A tyrosine on a beta strand lay at the heart of the binding site on the target, a PqqD family protein from Thioclava. Tyrosine offers a partner both a broad ring to lean on and a hydroxyl to hydrogen-bond with, and the starting nanobody met this one with all three of its binding loops, the CDRs. Nothing here was measured: the structures and the effects on binding were all computational predictions.

Target sequence: MNAMSQYRVRSECVACPYGDGVAILDLNSNAYFSLDSIGAIVWNLLGDEKSVEEIIDTISGAYSVPRDTVAEDVSVLLTDLHENGLVEAS

Starting nanobody: EVQLVESGGGLVQAGGSLRLSCAASGFTVSDFFMDWYRQAPGKQRVVVASILSPTKLVYSNSVKGRFTISRDNAKNTVYLQMNSLKPEDTAVYYCAAINPYDYGLPADPYWGQGTQVTVSS

Modelled complex:
């Protein structure tokens, strides 16, 4: 869980906030993806080129959730984003 | 029940114009992401234009400057104005609707049945 790859958002993704979440149009796959509020925070911080550790720290600081729980949830999300082609390891 | 009905396709000479319409029912078009996609023979369906918000419109590079997506909320209808048409624009054009709150990787769009556009040289 603590062996974190670095990730960057792919340039062909166009994101738009909607409510507390974010919708992403991937012009390469021609598919839409929709993330809830936590997913939107992760996506936006990746777009600001923050490290996975920085993302975990930001979410842990903003919510009363143990850091290890945040790290696990962020890792699952990043894996899902990577498998769907929205982010790439950097 | 969500339904999308495209119309306005046809045969047009290169350099000409067409306006496609997508009449929607079962939802309000301003609440959804509304798109036009196209599929040329033997190719995958690709996005042409999207309304992500009232101020964020997305176009593929191949149509930018020639096509304009718009909507009329009173008629619950989305349009694609296609100017300066080229033979390469020949395809079936599909309207698509995406509920942004239907969170998913990927989301599952609603699709219309499509309208044929054929551009002759």
């Amino acid at each position: 869980m603590n062996a974190m790859s670095q990730y960057r958002v792919r340039s062909e993704c166009v994101a738009c906030p909607y409510g507390d979440g974010v919708a992403i149009l991937d012009l390469n796959s021609n598919a839409y993806f929709s993330l809830d509020s936590i997913g939107a925070i992760v996506w936006n911080l990746l777009g600001d080129e923050k490290s996975v550790e920085e993302i975990i720290d930001t979410i842990s600081g903003a919510y009363s959730v143990p850091r290890d729980t945040v790290a696990e949830d962020v890792s699952v999300l990043l894996t899902d984003l990577h498998e769907n082609g929205l982010v790439e390891a950097s | 029940e969500v339904q999308l009905v495209e119309s306005g396709g046809g045969l047009v000479q290169a350099g000409g114009s067409l306006r496609l319409s997508c009449a929607a029912s079962g939802f309000t078009v301003s609440d959804f992401f509304m798109d036009w996609y196209r599929q040329a023979p033997g190719k995958q369906r690709v996005v042409v234009a999207s309304i992500l918000s009232p101020t964020k419109l997305v176009y593929s590079n191949s149509v930018k400057g020639r096509f304009t997506i718009s909507r009329d909320n009173a008629k619950n209808t989305v349009y694609l104005q296609m100017n300066s048409l080229k033979p390469e624009d020949t395809a079936v054009y599909y309207c698509a609707a995406i509920n942004p709150y239907d969170y998913g990787l990927p989301a599952d769009p609603y699709w219309g049945q499509g309208t044929q556009v054929t551009v002759s040289s």

Residues are numbered sequentially along each chain, without an antibody numbering scheme. The tyrosine was target Tyr32, with Phe33 and Ser34 continuing its strand and Val14, Cys16, Tyr18 and Leu25 nearby. Each substitution was made in the working design, meaning the best one so far, and judged against it.

Taken on its own, p.Leu52Met was predicted to favor binding. In CDR2, the binder's leucine had rested against target Cys16 and Tyr32. Methionine kept those partners and also reached Val14, Ala23 and Leu25. Its longer, unbranched side chain probably followed this nonpolar surface more closely than a forked leucine could. This became the working design.

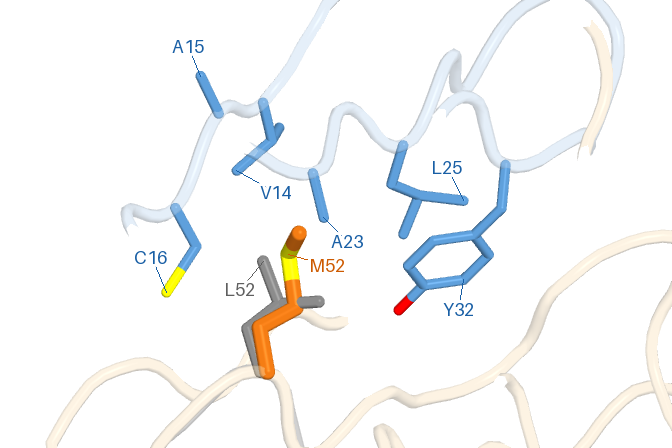
The p.Leu52Met site, with the old side chain in gray, the new one in orange, and target residues including Val14, Cys16, Leu25 and Tyr32 in blue. These views use one predicted model apiece and draw its polar contacts as dashes; the description keeps to bonds found in a majority of the models.

For the binder carrying p.Ala107Leu, the modelled association was favored over that of the working design. This CDR3 position kept its backbone-to-backbone hydrogen bond with target Tyr32, while its packing spread from Tyr32 to Phe33 and Ser34. Leucine plausibly filled space that alanine's methyl group had left empty, although contacts elsewhere also shifted, with new packing by the binder's Val47. The substitution was carried forward.

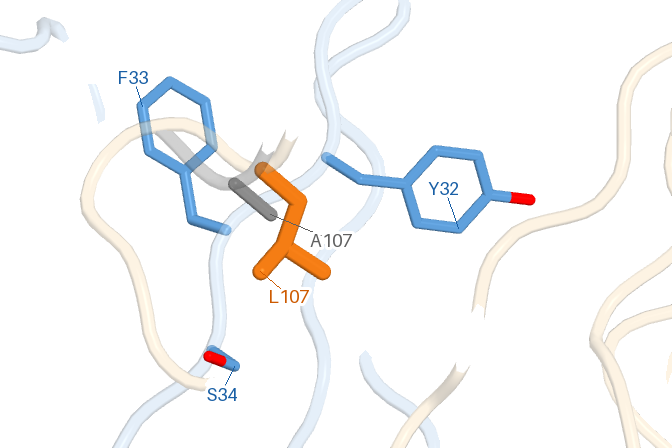
The p.Ala107Leu site beside target Tyr32, Phe33 and Ser34.

My read on p.Ser50Asn was a large loss in predicted affinity. Like serine, asparagine at this CDR2 position hydrogen-bonded to target Tyr32, and the small shifts elsewhere did not readily explain the drop. Perhaps the bulkier amide fitted poorly beside the tyrosine, since a hydrogen bond can persist in strained surroundings. Serine stayed.

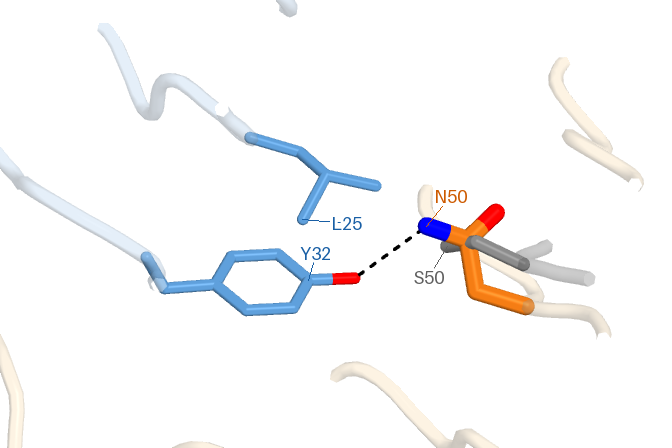
The p.Ser50Asn substitution with target Leu25 and Tyr32.

By itself, p.Ser50Arg appeared to disfavor binding in the model. Arginine kept the hydrogen bond to target Tyr32, lay against Leu25 and Tyr32, and bonded to the backbone of Asn30. Meanwhile, the binder's framework residues Tyr37 and Val46 lost their hold on Asn30. The long side chain seemed to win its contacts at its neighbors' expense, and it was not kept.

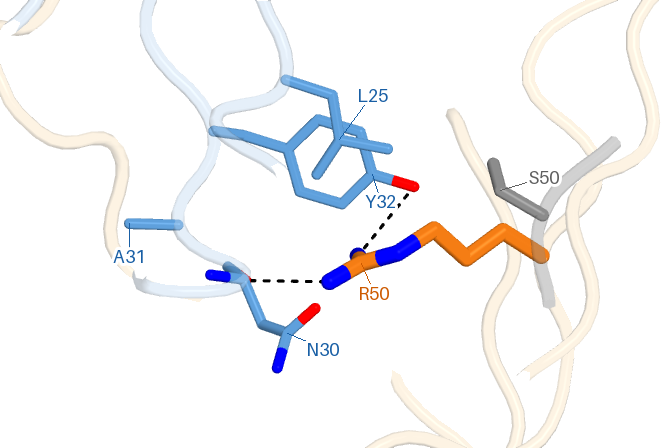
The p.Ser50Arg substitution among target Leu25, Asn30, Ala31 and Tyr32.

With p.Gly104Leu, the computed association was disfavored relative to the working design. Glycine in CDR3 had used its backbone to hydrogen-bond with target Ser34, whereas leucine lost that bonding and only grazed target Phe33 and Ser34. Glycine permits close approaches and backbone angles that other residues resist, and the loop probably relied on that freedom. Glycine was retained.

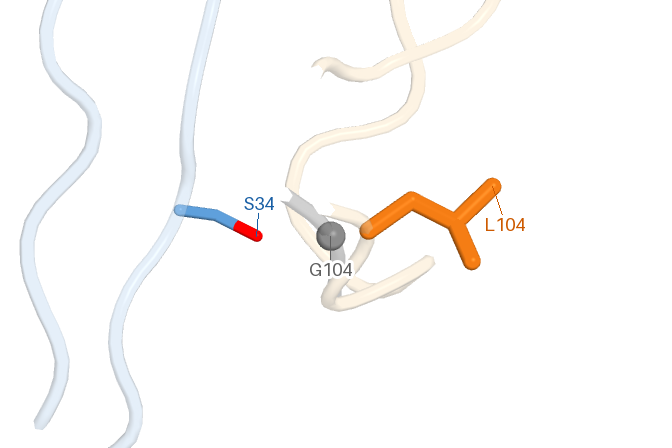
A close view of p.Gly104Leu and target Ser34.

I read p.Leu107Phe as a large loss in expected affinity. The backbone bond to target Tyr32 survived, as did packing against Tyr32 and Phe33, but the contact with Ser34 disappeared. The binder's Val47 also lost packing against target Leu25 and Asn30. A rigid, flat ring may have been unable to settle where leucine had fitted, and the working design kept leucine.

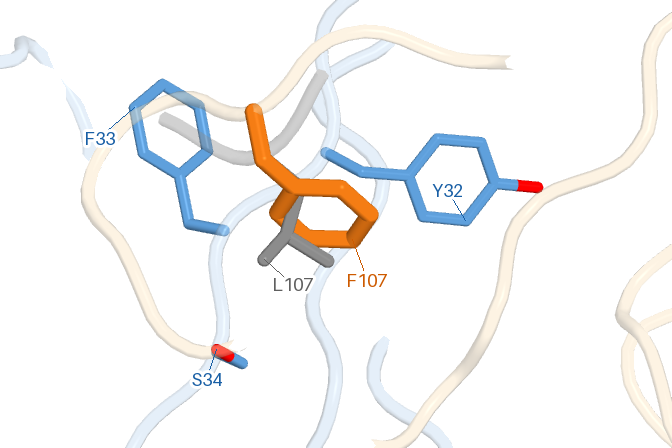
The p.Leu107Phe substitution alongside target Tyr32, Phe33 and Ser34.

Considered alone, p.Leu105Pro was predicted to be roughly neutral for binding. Proline touched target Phe33 from CDR3, as leucine had. The binder's Val47 lost its packing against target Leu25, Leu27 and Asn30 at no evident cost, which suggested that those contacts counted for little. The substitution was not adopted.

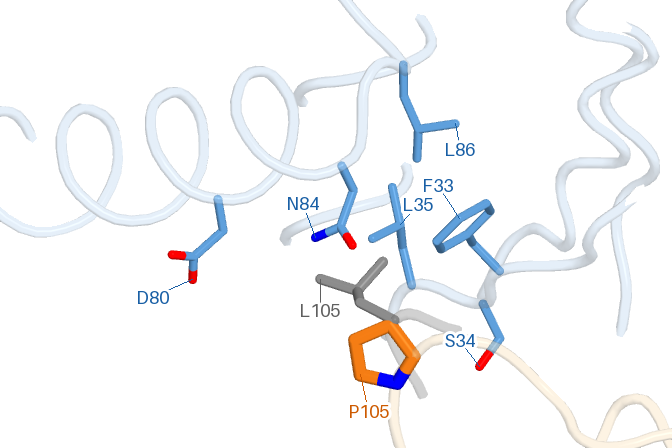
The p.Leu105Pro site with target residues including Phe33, Leu35, Asp80 and Asn84.

For the design carrying p.Asp102Ser, the modelled association was on par with that of the working design. This CDR3 residue hydrogen-bonded to target Ser34 through its backbone both before and after. A bond made by the main chain can survive a change of side chain, which may be why removing the negative charge mattered so little. Aspartate remained.

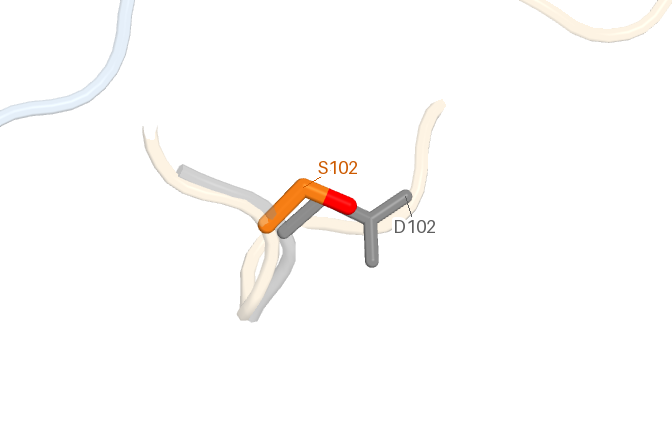
The p.Asp102Ser site, with no target residue near enough to be drawn.

My reading of p.Ser50Leu was a steep fall in predicted affinity. Leucine pressed against target Leu25 and Tyr32 but could not replace serine's hydrogen bond, and the binder's Met52 lost touch with Leu25. Asparagine and arginine had kept that bond and still fared poorly, so excess size was the likeliest common cause. Serine again stayed.

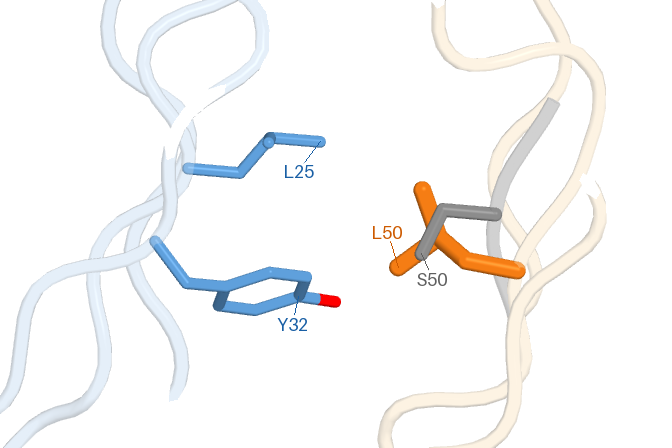
A close view of p.Ser50Leu with target Leu25 and Tyr32.

On its own, p.Pro106Leu appeared to leave computed binding about the same. Either side chain lay against target Phe33, while hydrogen bonds from neighboring CDR3 residues rearranged. The loop apparently did not depend on proline's rigid ring at this position, but leucine offered no advantage and was not carried forward.

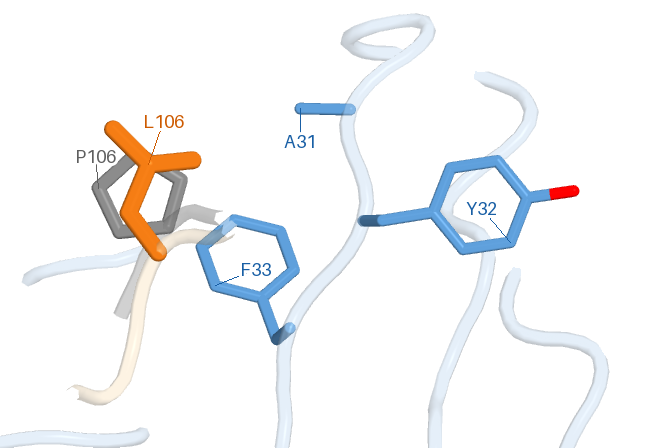
The p.Pro106Leu substitution near target Ala31, Tyr32 and Phe33.

With p.Tyr101Glu, the predicted association roughly matched that of the working design. Glutamate in CDR3 leaned on target Tyr18 just as tyrosine had, and no other contact changed. That an acid could stand in for an aromatic ring suggested an undemanding, perhaps partly exposed contact. The working design was unchanged.

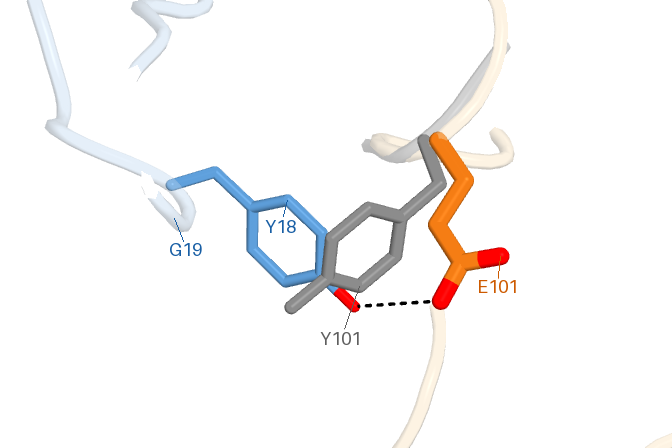
The p.Tyr101Glu site beside target Tyr18 and Gly19.

I took p.Pro100Asp to be a loss in modelled affinity. In CDR3, proline had nestled against target Tyr18 and hydrogen-bonded to it through the backbone, but aspartate made no lasting contact with the target. Proline rings often sit well on aromatic faces and also restrain a loop, so either role could have been missed. Proline was kept.

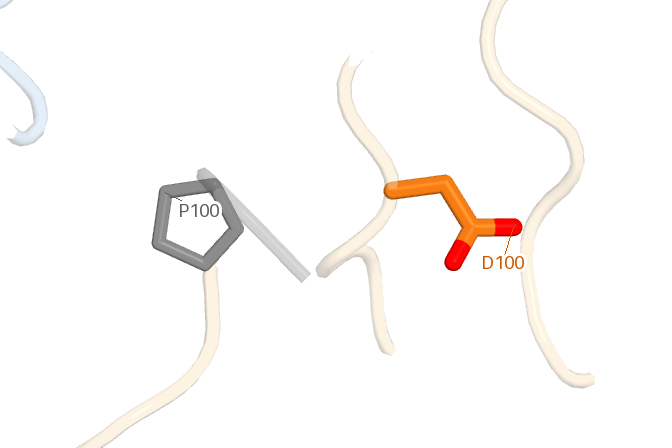
The p.Pro100Asp site, with the old binder overlaid on the new pose and no target residue close enough to draw.

Taken alone, p.Pro106Tyr was computed to be about neutral for binding. Tyrosine retained the contact with target Phe33 and added Ala31. Nearby, the binder's Leu105 gained a backbone bond to target Ser34, while its Tyr103 let go of target Leu35 and Asp36. Gains and losses may have cancelled at this tolerant position, and the substitution was set aside.

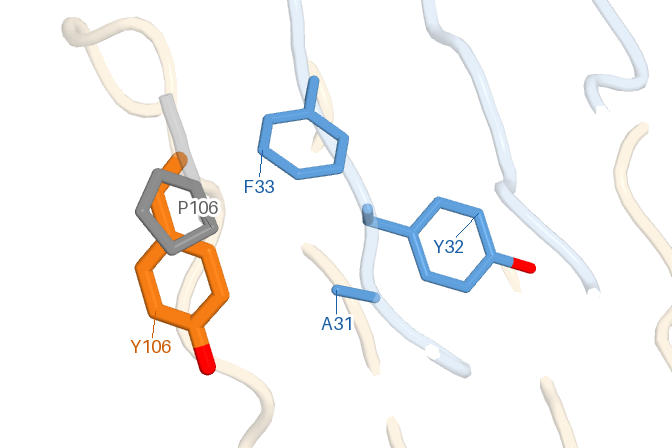
A close view of p.Pro106Tyr with target Ala31, Tyr32 and Phe33.

For the binder carrying p.Leu107Val, the expected association was level with that of the working design. Valine preserved the backbone bond to target Tyr32 and the packing across Tyr32, Phe33 and Ser34. Both branched aliphatic residues thus touched Ser34, which alanine and phenylalanine had not, hinting that a medium-sized side chain best matched this surface. Leucine stayed in place.

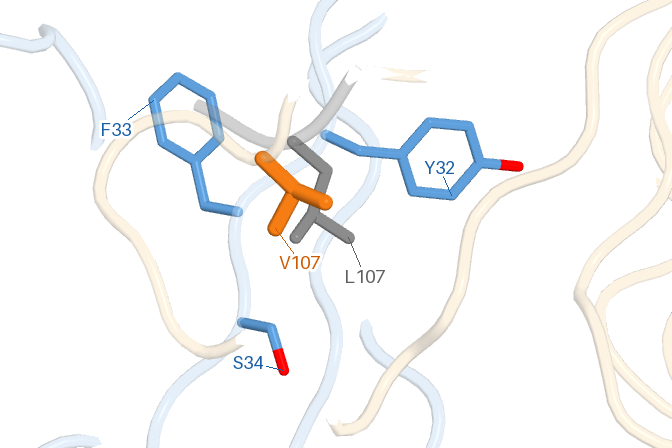
The p.Leu107Val site next to target Tyr32, Phe33 and Ser34.

My read on p.Asp35Glu was a large drop in computed affinity. Aspartate in CDR1 had both touched and hydrogen-bonded to target Tyr32. Glutamate still touched it but lost the bond, and the binder's Ser50 lost its own bond to Tyr32 as well. Because the charge was unchanged, the extra methylene group probably upset a precise polar arrangement around the tyrosine. Aspartate was retained.

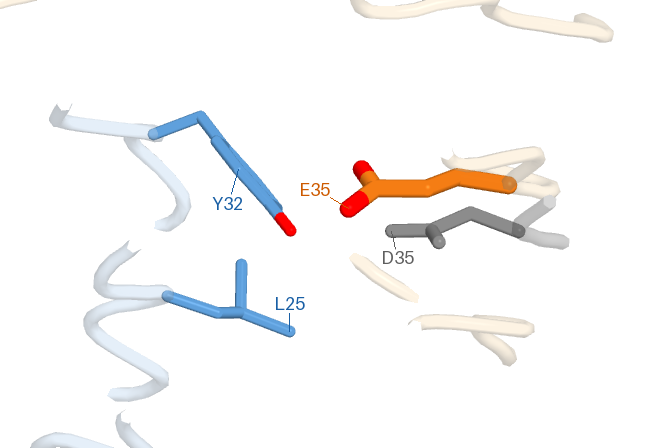
The p.Asp35Glu substitution with target Leu25 and Tyr32.

In isolation, p.Tyr59Ile appeared to make no real difference to predicted binding. Neither residue at this CDR2 position engaged the target in any consistent way, so the result said little about the chemistry of the site. The working design kept tyrosine.

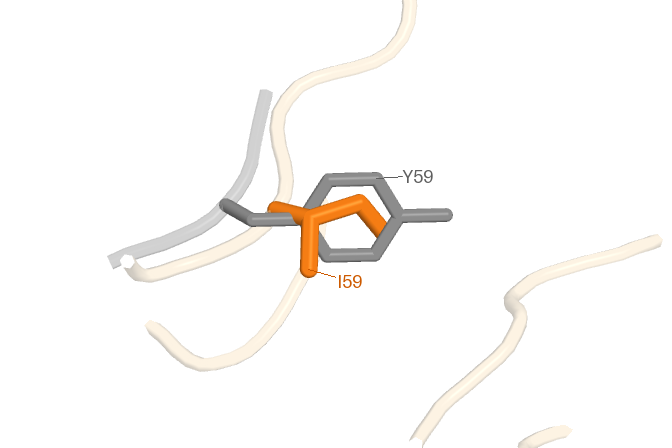
The p.Tyr59Ile site, with no target residue close enough to appear.

With p.Phe33Ile in the binder's CDR1, the modelled association was favored over that of the working design. Phenylalanine had contacted target Cys16, Ala23 and Tyr32, whereas isoleucine lay against Tyr18 and Tyr32. Among other shifts, the binder's Met52 gained a backbone hydrogen bond to target Tyr18, and its Pro100 switched its bond from Tyr18 to Ser34. The smaller side chain may have let the loops settle more comfortably around Tyr18. This substitution was carried forward.

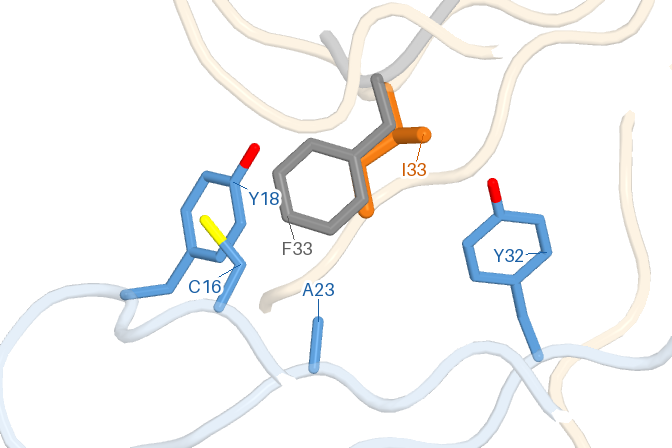
The p.Phe33Ile substitution among target Cys16, Tyr18, Ala23 and Tyr32.

The best design overall was p.Phe33Ile + p.Leu52Met + p.Ala107Leu. It was predicted to bind far better than the starting nanobody, and its interface was modelled with confidence.

Final nanobody: EVQLVESGGGLVQAGGSLRLSCAASGFTVSDFIMDWYRQAPGKQRVVVASIMSPTKLVYSNSVKGRFTISRDNAKNTVYLQMNSLKPEDTAVYYCAAINPYDYGLPLDPYWGQGTQVTVSS

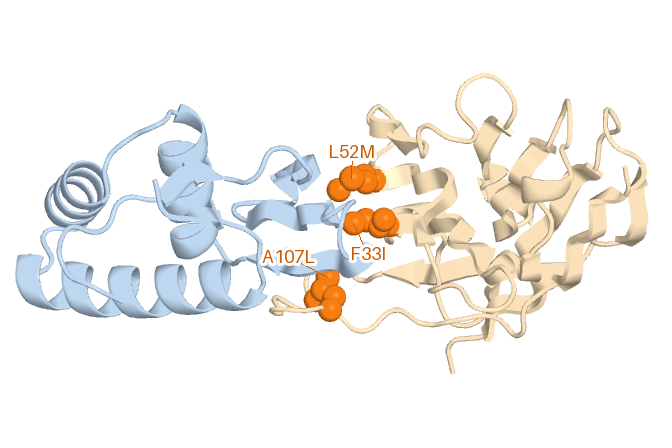
The whole final complex, with the target in pale blue, the binder in pale orange and the side chains that differ from the start as orange spheres.

Against this target, the predictions favored a binder that surrounded Tyr32 with short polar side chains and well-fitted nonpolar ones. The binder's Asp35 and Ser50 supplied the side-chain hydrogen bonds, and every larger replacement tried there was disfavored. Around them, the preferred packing came from a flexible methionine at binder position 52, isoleucine at 33, and leucine or valine at 107. In CDR3, the predictions also favored keeping Gly104 for its backbone bond to target Ser34, and Pro100 against target Tyr18.

Binder positions 59, 101, 102, 105 and 106 tolerated the substitutions tried without a predicted gain. The changes to avoid, on this computed evidence, were added length at 35, added bulk at 50 or 104, an aromatic ring at 107, and an acid in place of the proline at 100.